# Fitting a minibinder to an HTH LytTR-type domain

A phenylalanine at the end of a strand, just ahead of a helix, was the landmark of this site on an HTH LytTR-type domain-containing protein from Ligilactobacillus agilis.

Target sequence: MKVKLELDPSLTEPEIIIKAPQLTPEVNELVQSLQLKSRQLIFYQGETEYYLALEKILFFEVSARRTWAHTSTQLHQVKASLKELEERLPRDFQSCSKGVILNTKQIYALTKNLAGCEIKFADSEKKVYVFRHYYQTLRDYLQERID

Starting 93-residue minibinder: MTKDELRELLELLEQMLGEIDDFATSDEDDPSPFIERARRAAEAAGSPRLMRHLEEFVAAVEIESAADSTGPLFPVGVAVGEDIEDVRARLAQ

Predicted complex (target, then binder):
Amino acid sequence: MKVKLELDPSLTEPEIIIKAPQLTPEVNELVQSLQLKSRQLIFYQGETEYYLALEKILFFEVSARRTWAHTSTQLHQVKASLKELEERLPRDFQSCSKGVILNTKQIYALTKNLAGCEIKFADSEKKVYVFRHYYQTLRDYLQERID
Amino acid sequence: MTKDELRELLELLEQMLGEIDDFATSDEDDPSPFIERARRAAEAAGSPRLMRHLEEFVAAVEIESAADSTGPLFPVGVAVGEDIEDVRARLAQ
């Protein structure tokens, strides 16, 4: 893969252009990886705005008609709905019930049972439950990512 | 309990687990059809075990409705699933 750097003073911020003869899985993964590294969400606590990188989020949940972003130690309200987040989030974020979106890159352990599975994270006592309707989709995604 | 009775119990347990999962994962906000089908399964079984599962399902739905969260439903499904595994093990002997 060739890499070129070109400077264009008319730009207000950097652009990345990937030229390829066809869309391959490797090219698609590169595009997805670049988009993830630059993505942040804004959340609020009182009058303070916080900017949080997507990779720090363990999962999103709806509770009390609000959308919450969970990190290993904190809980932050996000002004977006789960539906809006589903449209913007990369594939690494998978639905696991009607009110929860899981960051699959943050899975430390998965324990299967007949109701679905329980997800644990490395540096948190927080847990996520994946109902069996969603379990096969999650399993297939995890298998594809490793392969 | 006879093997035929165990097979019937297994079918009713699996039906109840299915209703819990279907409600927790569907776009449907009204729990009544899911609870009614689960109630019929519990009554058909004549099993105190399934009646307890039904009561837990109803209680979890009430919490889920108030909290707008499906978290309370998963432990109910786990308990039903444990009974399914127990019945399957008895049938395999």

That landmark, target Phe131, met helices 1 and 4 of the binder. Each step applied a set of swaps to the baseline, meaning the best design so far. All structures and binding effects here were predicted by a model, and none was measured.

## Helices 1 and 4 around target Phe131

Step 1 combined T25N and V78Q. In helix 1, binder Thr25 had rested against target Phe131, His133 and Tyr134, while Val78 in helix 4 had grazed target Asn113 and Ala115. The calculation strongly disfavored the pair. Asn25 hydrogen-bonded to His133 but left Phe131, and binder Phe23 lost its backbone bond to target Lys98. The new bond apparently did not compensate.

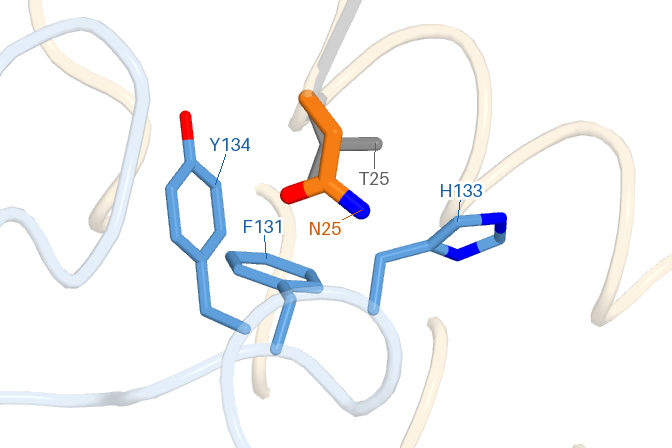
T25N is shown with the old side chain in gray, the new one in orange, and target Phe131, His133 and Tyr134 in blue. In every panel, a dashed line is a polar contact in that particular model; the description keeps to bonds found in a majority of the models.

Step 2 made F23H, A24P, A67N and F74V. Binder Phe23 and Ala67 had formed backbone bonds to target Lys98 and Ala64, respectively, and binder Ala24 had touched Phe131. Phe74, in helix 4, had covered target Ala115, Gly116, Cys117, Tyr129 and Phe131. Affinity was expected to fall sharply. No reliable pose emerged, perhaps because proline strains a helix and valine fills less space than a ring.

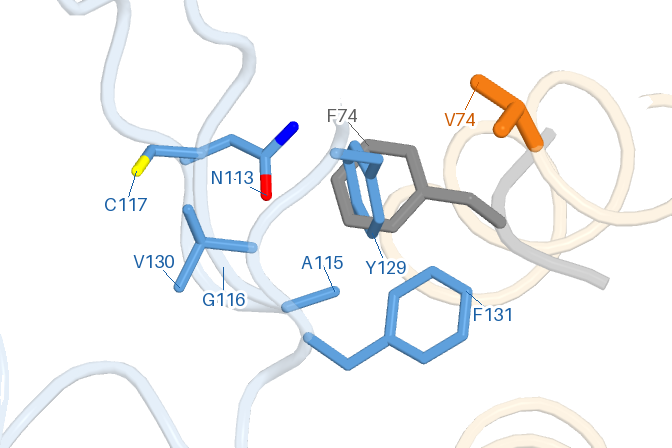
F74V is shown among target residues including Cys117, Tyr129 and Phe131.

In step 3, L73F and F74L exchanged neighboring binder residues that had both contacted target Phe131. This was heavily disfavored, and the model could not place the binder with confidence. Composition was unchanged, suggesting that the ring's location mattered.

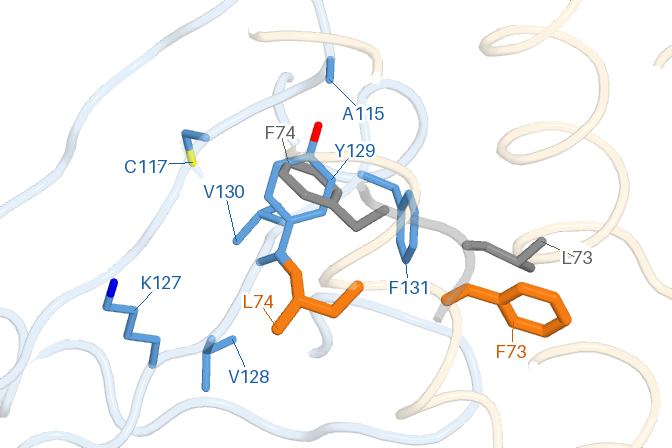
L73F and F74L appear near target Cys117, Tyr129 and Phe131.

Step 4 paired T70Y with F74I. Binder Thr70 had hydrogen-bonded to target Ser97 and leaned on Lys98, a helical turn from where Phe74 met the target's aromatic rings. The swaps were expected to reduce affinity greatly. The pose was too uncertain for contacts to explain why.

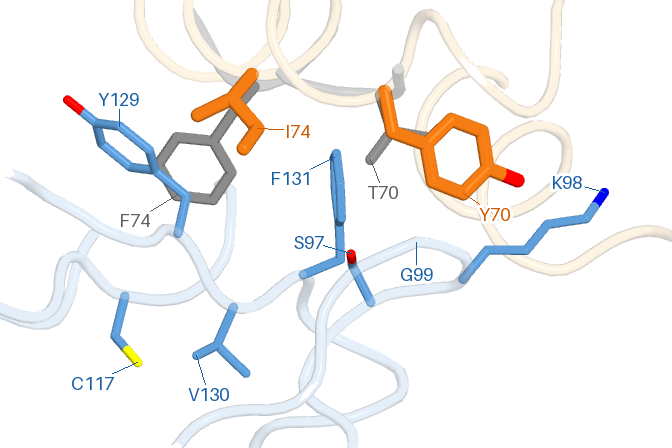
T70Y and F74I are drawn with target Ser97, Lys98, Tyr129 and Phe131.

Step 5 introduced E14F, D21Y, A24V and F74D. Binder Glu14 had lacked a steady partner, Asp21 had bonded to the backbone of target Arg132 and His133, and binder Ala24 and Phe74 had touched Phe131. The calculation strongly disfavored the set and gave no dependable pose. Burying a carboxylate in a nonpolar patch was one plausible cost.

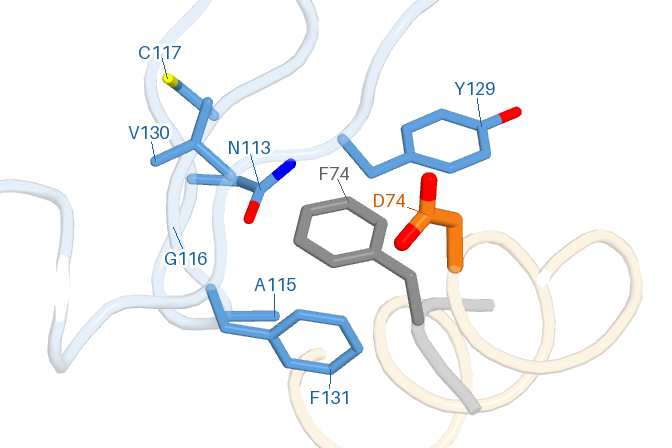
F74D is laid onto the earlier pose beside target Cys117, Tyr129 and Phe131.

## The binder loops and the face of helix 4

Step 6 tried S26L in a binder loop and G77A in helix 4, where the old residues had only brushed target Lys98 and Ala115, respectively. The pair was favored and became the baseline. Both contacts stayed marginal, but binder Asp27 gained a salt bridge to target Lys83, and binder Thr25 a backbone bond to target Tyr134. Alanine may have steadied the helix relative to flexible glycine.

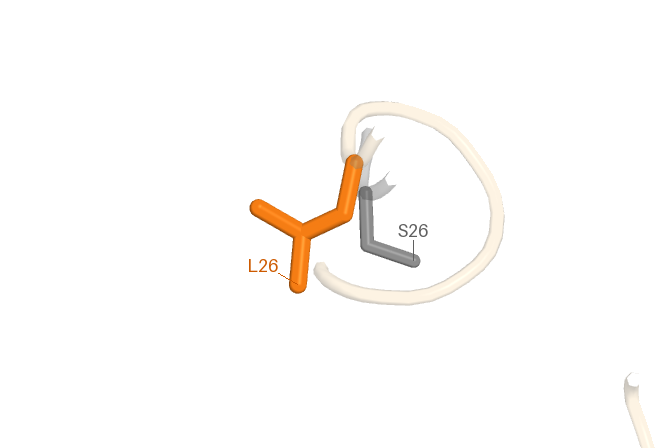
S26L is shown with no target residue close enough to draw.

Step 7 made E64D and T70A. The binder's loop residue Glu64 had formed a salt bridge with target Lys98, and Thr70 had bonded to target Ser97. The combination was expected to reduce affinity. Both interactions vanished, as did the Asp27 salt bridge; Asp64 hardly reached the target, and Ala70 settled on Phe131. The polar losses may have outweighed the gains in this background.

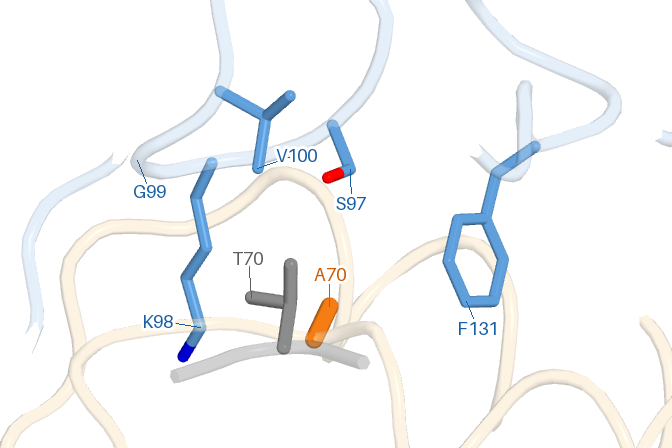
T70A appears with target Ser97, Lys98 and Phe131.

Step 8 grouped F23Y, E64D, P72A and V78K. Binder Phe23 and Glu64 had engaged target Lys98, Pro72 had made no lasting contact, and Val78 had skimmed target Asn113 and Ala115. The calculation favored these swaps, and all were carried forward. Tyr23, Ala72 and Lys78 behaved much like their predecessors, but Asp64 now lay against target Ala64, and binder Ser65 and Ala66 gained hydrogen bonds to target Glu61. Better seating along that target strand probably helped.

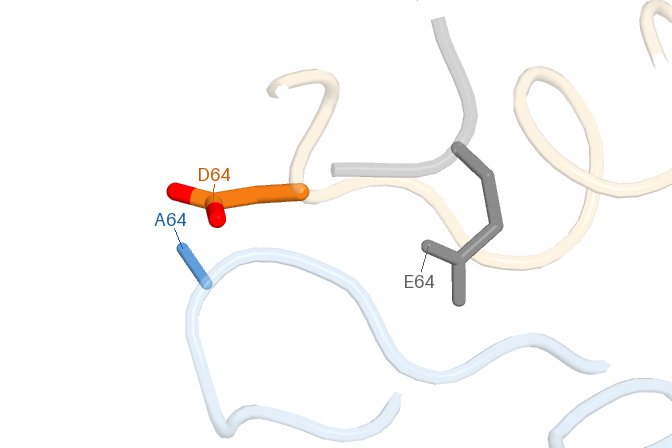
E64D is shown beside target Ala64, with the old binder laid onto the new pose.

Step 9 tested A66I and F74I. Binder Ala66 had made backbone bonds to target Glu61 and Val62 while touching Gly99, and Phe74 had reached from target Asn113 across to Phe131. A large drop in affinity was predicted. Ile66 lost steady contact, and Ile74 retained only Tyr129 and Phe131. Isoleucine seemed too bulky at one site and too short at the other.

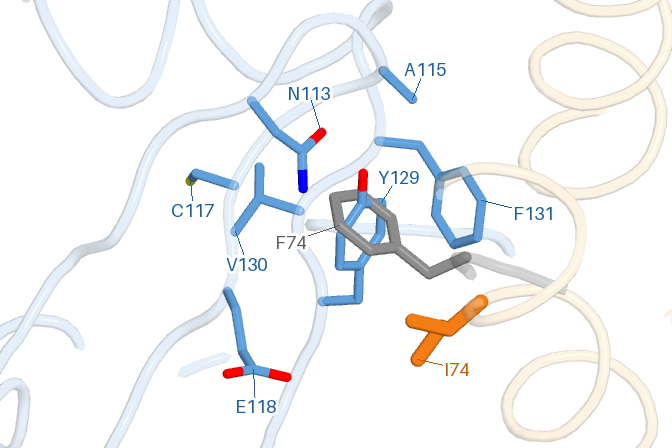
F74I is drawn with target Asn113, Cys117, Tyr129 and Phe131.

In step 10, E28W replaced a loop glutamate whose backbone had bonded to target Lys98, and F74M replaced the ring beside target Tyr129. The result was strongly disfavored. Trp28 lost the bond, while Met74 kept target Ala115, Tyr129 and Phe131 but missed Asn113, Gly116 and Cys117. A flexible chain may have been a poor substitute for a flat ring.

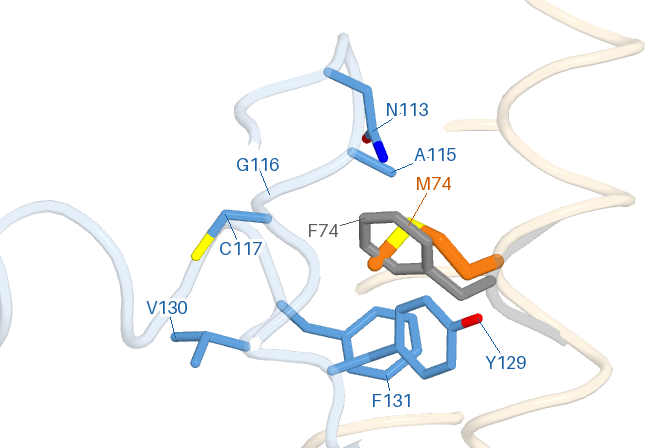
F74M appears among target Ala115, Cys117, Tyr129 and Phe131.

Step 11 combined G71T with the reversions L26S, A77G and K78V. Binder Gly71 had lightly touched target Tyr129, Leu26 target Lys98, and the other two target Ala115. The calculation disfavored the set. Thr71 pressed closer to Tyr129, but binder Ser65 and Ala66 lost their bonds to target Glu61, hinting that peripheral residues influenced seating elsewhere.

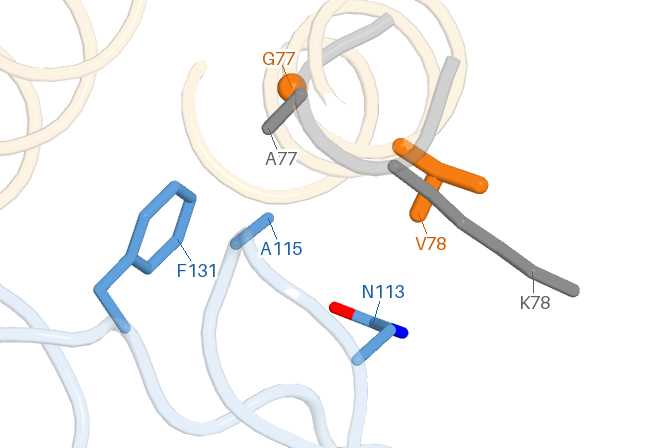
K78V and A77G are shown with target Asn113, Ala115 and Phe131.

## The surface around target Leu114 and Arg132

Step 12 made S65A, F74I, E85A and R88Y. Binder Ser65 had bonded to target Glu61 and Phe74 had covered its broad patch; binder Glu85 had rested on target Leu114, which Arg88 only grazed. These swaps were expected to reduce affinity. The pose shifted, Ala65 lost the bond, Ile74 held only Tyr129 and Phe131, and Tyr88 took over from residue 85 against Leu114. That contact, or a new salt bridge from binder Glu14 to target Arg132, may have made this milder than the other F74I steps.

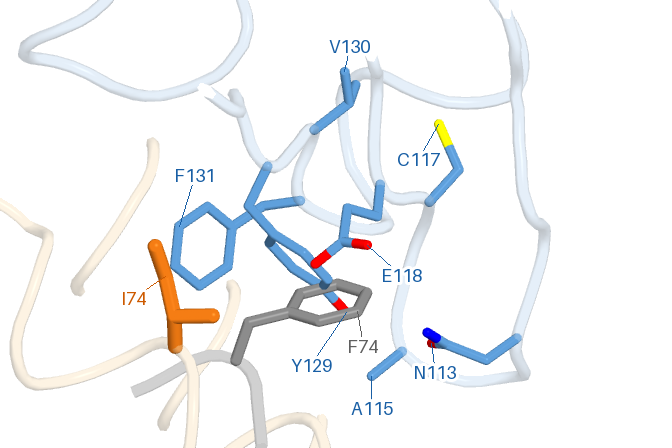
F74I is shown near target Ala115, Tyr129 and Phe131.

Step 13 placed I20F and D21H in helix 1. Ile20 had just reached target Phe131, and Asp21 had bonded to the backbone of target Arg132 and His133. The calculation weighed heavily against them. Phe20 found no steady partner, His21 made contact without those bonds, and binder Leu17 lost its packing. Aspartate probably suited the site because the start of a helix offers free backbone NH groups to a carboxylate.

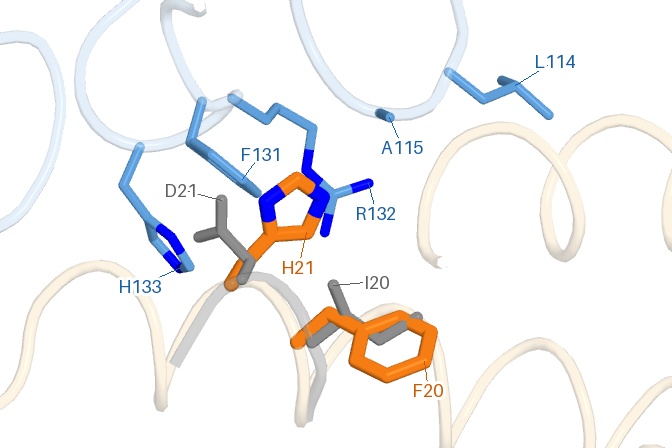
I20F and D21H appear with target Phe131, Arg132 and His133.

Step 14 joined A66G, at the alanine bonded to target Glu61 and Val62, with A77Y, at one that had skimmed target Ala115 and Phe131. Much weaker binding was predicted. Gly66 disengaged, and although Tyr77 reached target Leu114, Tyr129 and Phe131, binder Leu17 and Asp21 lost some earlier contacts. The large ring may have displaced helix 1.

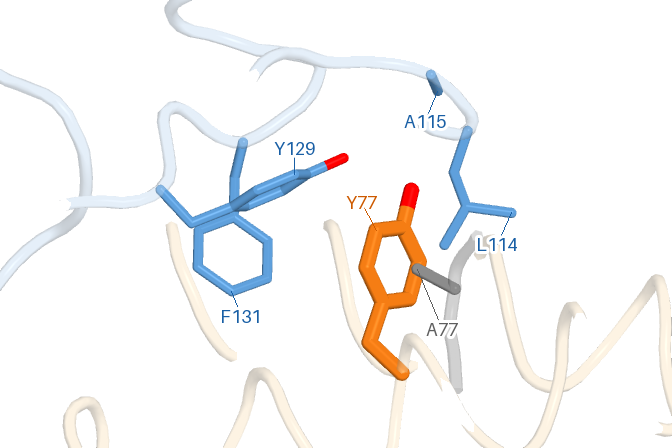
A77Y is drawn with target Leu114, Ala115, Tyr129 and Phe131.

Step 15 brought A24K and E85F. Binder Ala24 had shared a backbone bond with target Lys98 and touched Phe131, while Glu85 had lain on target Leu114. The pair was strongly disfavored. No trustworthy pose resulted, so crowding by lysine remained only a guess.

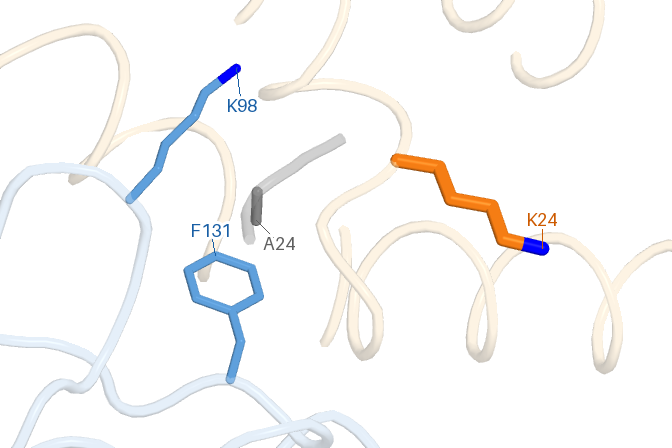
A24K is laid onto the earlier pose beside target Lys98 and Phe131.

Step 16 paired L17M with T70A. Binder Leu17 had contacted target Leu114, Ala115 and Arg132, and Thr70 by now rested on target Ser97 and Phe131. The swaps were expected to enhance affinity and entered the baseline. Met17 kept the same partners, while Ala70 made only glancing contact. Methionine may have fitted more comfortably, and unlike in step 7, Thr70 had no hydrogen bond to lose.

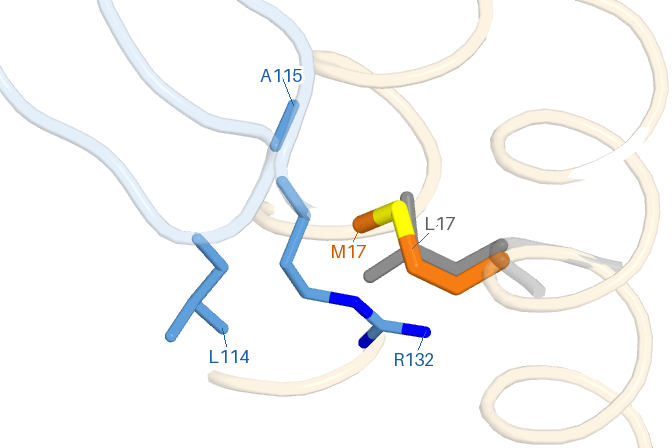
L17M appears with target Leu114, Ala115 and Arg132.

Step 17 tried G81S and R88I, at helix 4 positions that had brushed target Leu114. The calculation strongly disfavored them. Neither new residue held a contact, and binder Met17 left target Leu114 and Ala115. Even serine may have been too large at position 81, though its effect was not isolated.

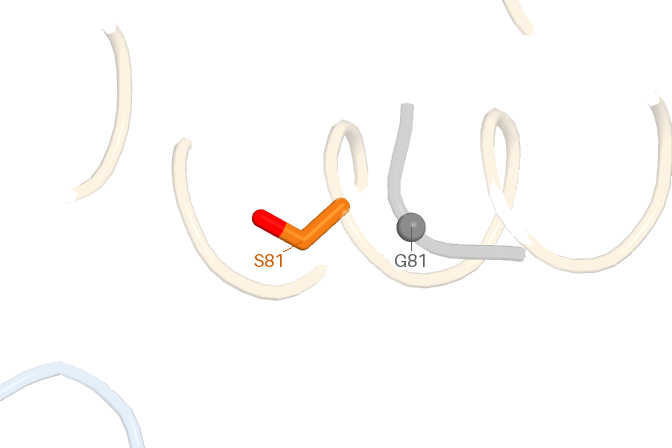
G81S is shown with the old binder laid onto the new pose and no target residue near enough to draw.

Step 18 made L26F, A66L, G71L and I84E. Binder Leu26 and Gly71 had grazed target Lys98 and Tyr129, Ala66 had bonded to the target strand, and Ile84 had met target Leu114. Expected affinity fell steeply. Phe26 gained a backbone bond to Lys98 and Leu71 leaned on Tyr129, but Leu66 lost the strand bonds and Glu84 scarcely reached Leu114. Bulk at 66 and charge at 84 were likely costs.

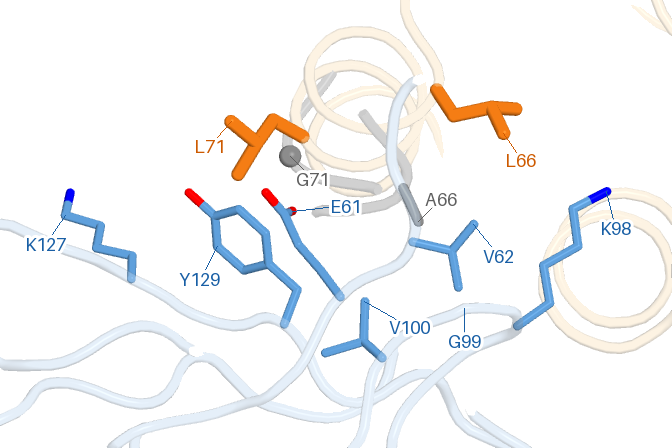
A66L and G71L are drawn with target Glu61, Val62, Gly99 and Tyr129.

Step 19 combined M17L, Y23F, D64F and K78V. Binder Met17 had touched target Leu114, Ala115 and Arg132, Tyr23 had bonded to target Lys98, Asp64 had held target Ala64, and Lys78 had been peripheral. The set was disfavored. Positions 23 and 78 kept their contacts, Leu17 retained only Arg132, and Phe64 moved to Lys98. Binder Ser65 and Ala66 lost their strand bonds, suggesting that the loop had been pulled away.

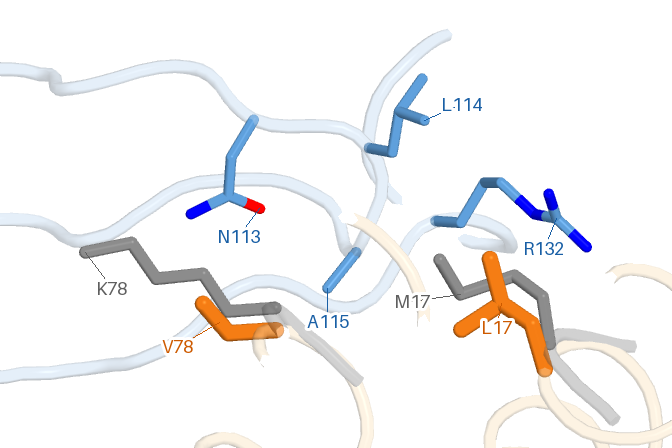
M17L and K78V appear with target Asn113, Leu114, Ala115 and Arg132.

## The whole interface

The best design came from step 16 and carried L17M, F23Y, S26L, E64D, T70A, P72A, G77A and V78K. The calculation strongly favored it over the start and gave it a confident interface.

Final sequence: MTKDELRELLELLEQMMGEIDDYATLDEDDPSPFIERARRAAEAAGSPRLMRHLEEFVAAVEIDSAADSAGALFPVAKAVGEDIEDVRARLAQ

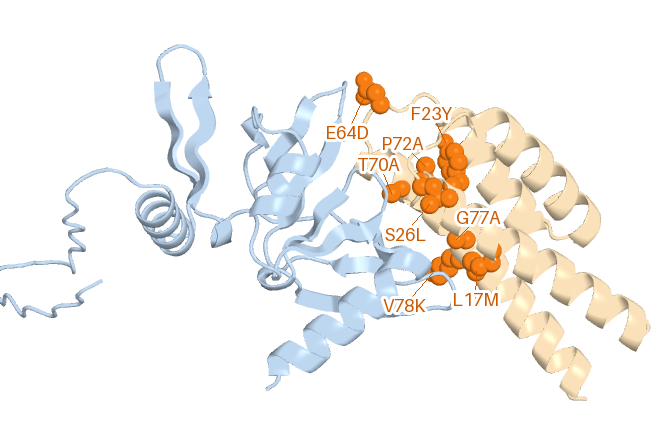
The final complex shows the target in pale blue, the binder in pale orange, and side chains that differ from the start as orange spheres.

The predictions favored phenylalanine at binder position 74, spanning the target's Asn113 loop, Tyr129 and Phe131. Every replacement was disfavored, though always alongside other swaps. In helix 1, they favored Asp21 against the backbone of target Arg132 and His133, a small Ala24, Thr25 beside target Tyr134, and a flexible, nonpolar Met17 joining binder Ile84 and Glu85 around target Leu114. Along the target's Glu61 strand, they preferred the binder's short, polar Asp64 and Ser65, followed by compact Ala66 and Ala67 bonding through their backbones.

The changes to avoid, by these predictions, were added bulk at binder positions 24, 66, 77 or 81, glycine at 66, and charge at 74 or 84. Larger side chains often gained a local contact while the design lost others elsewhere.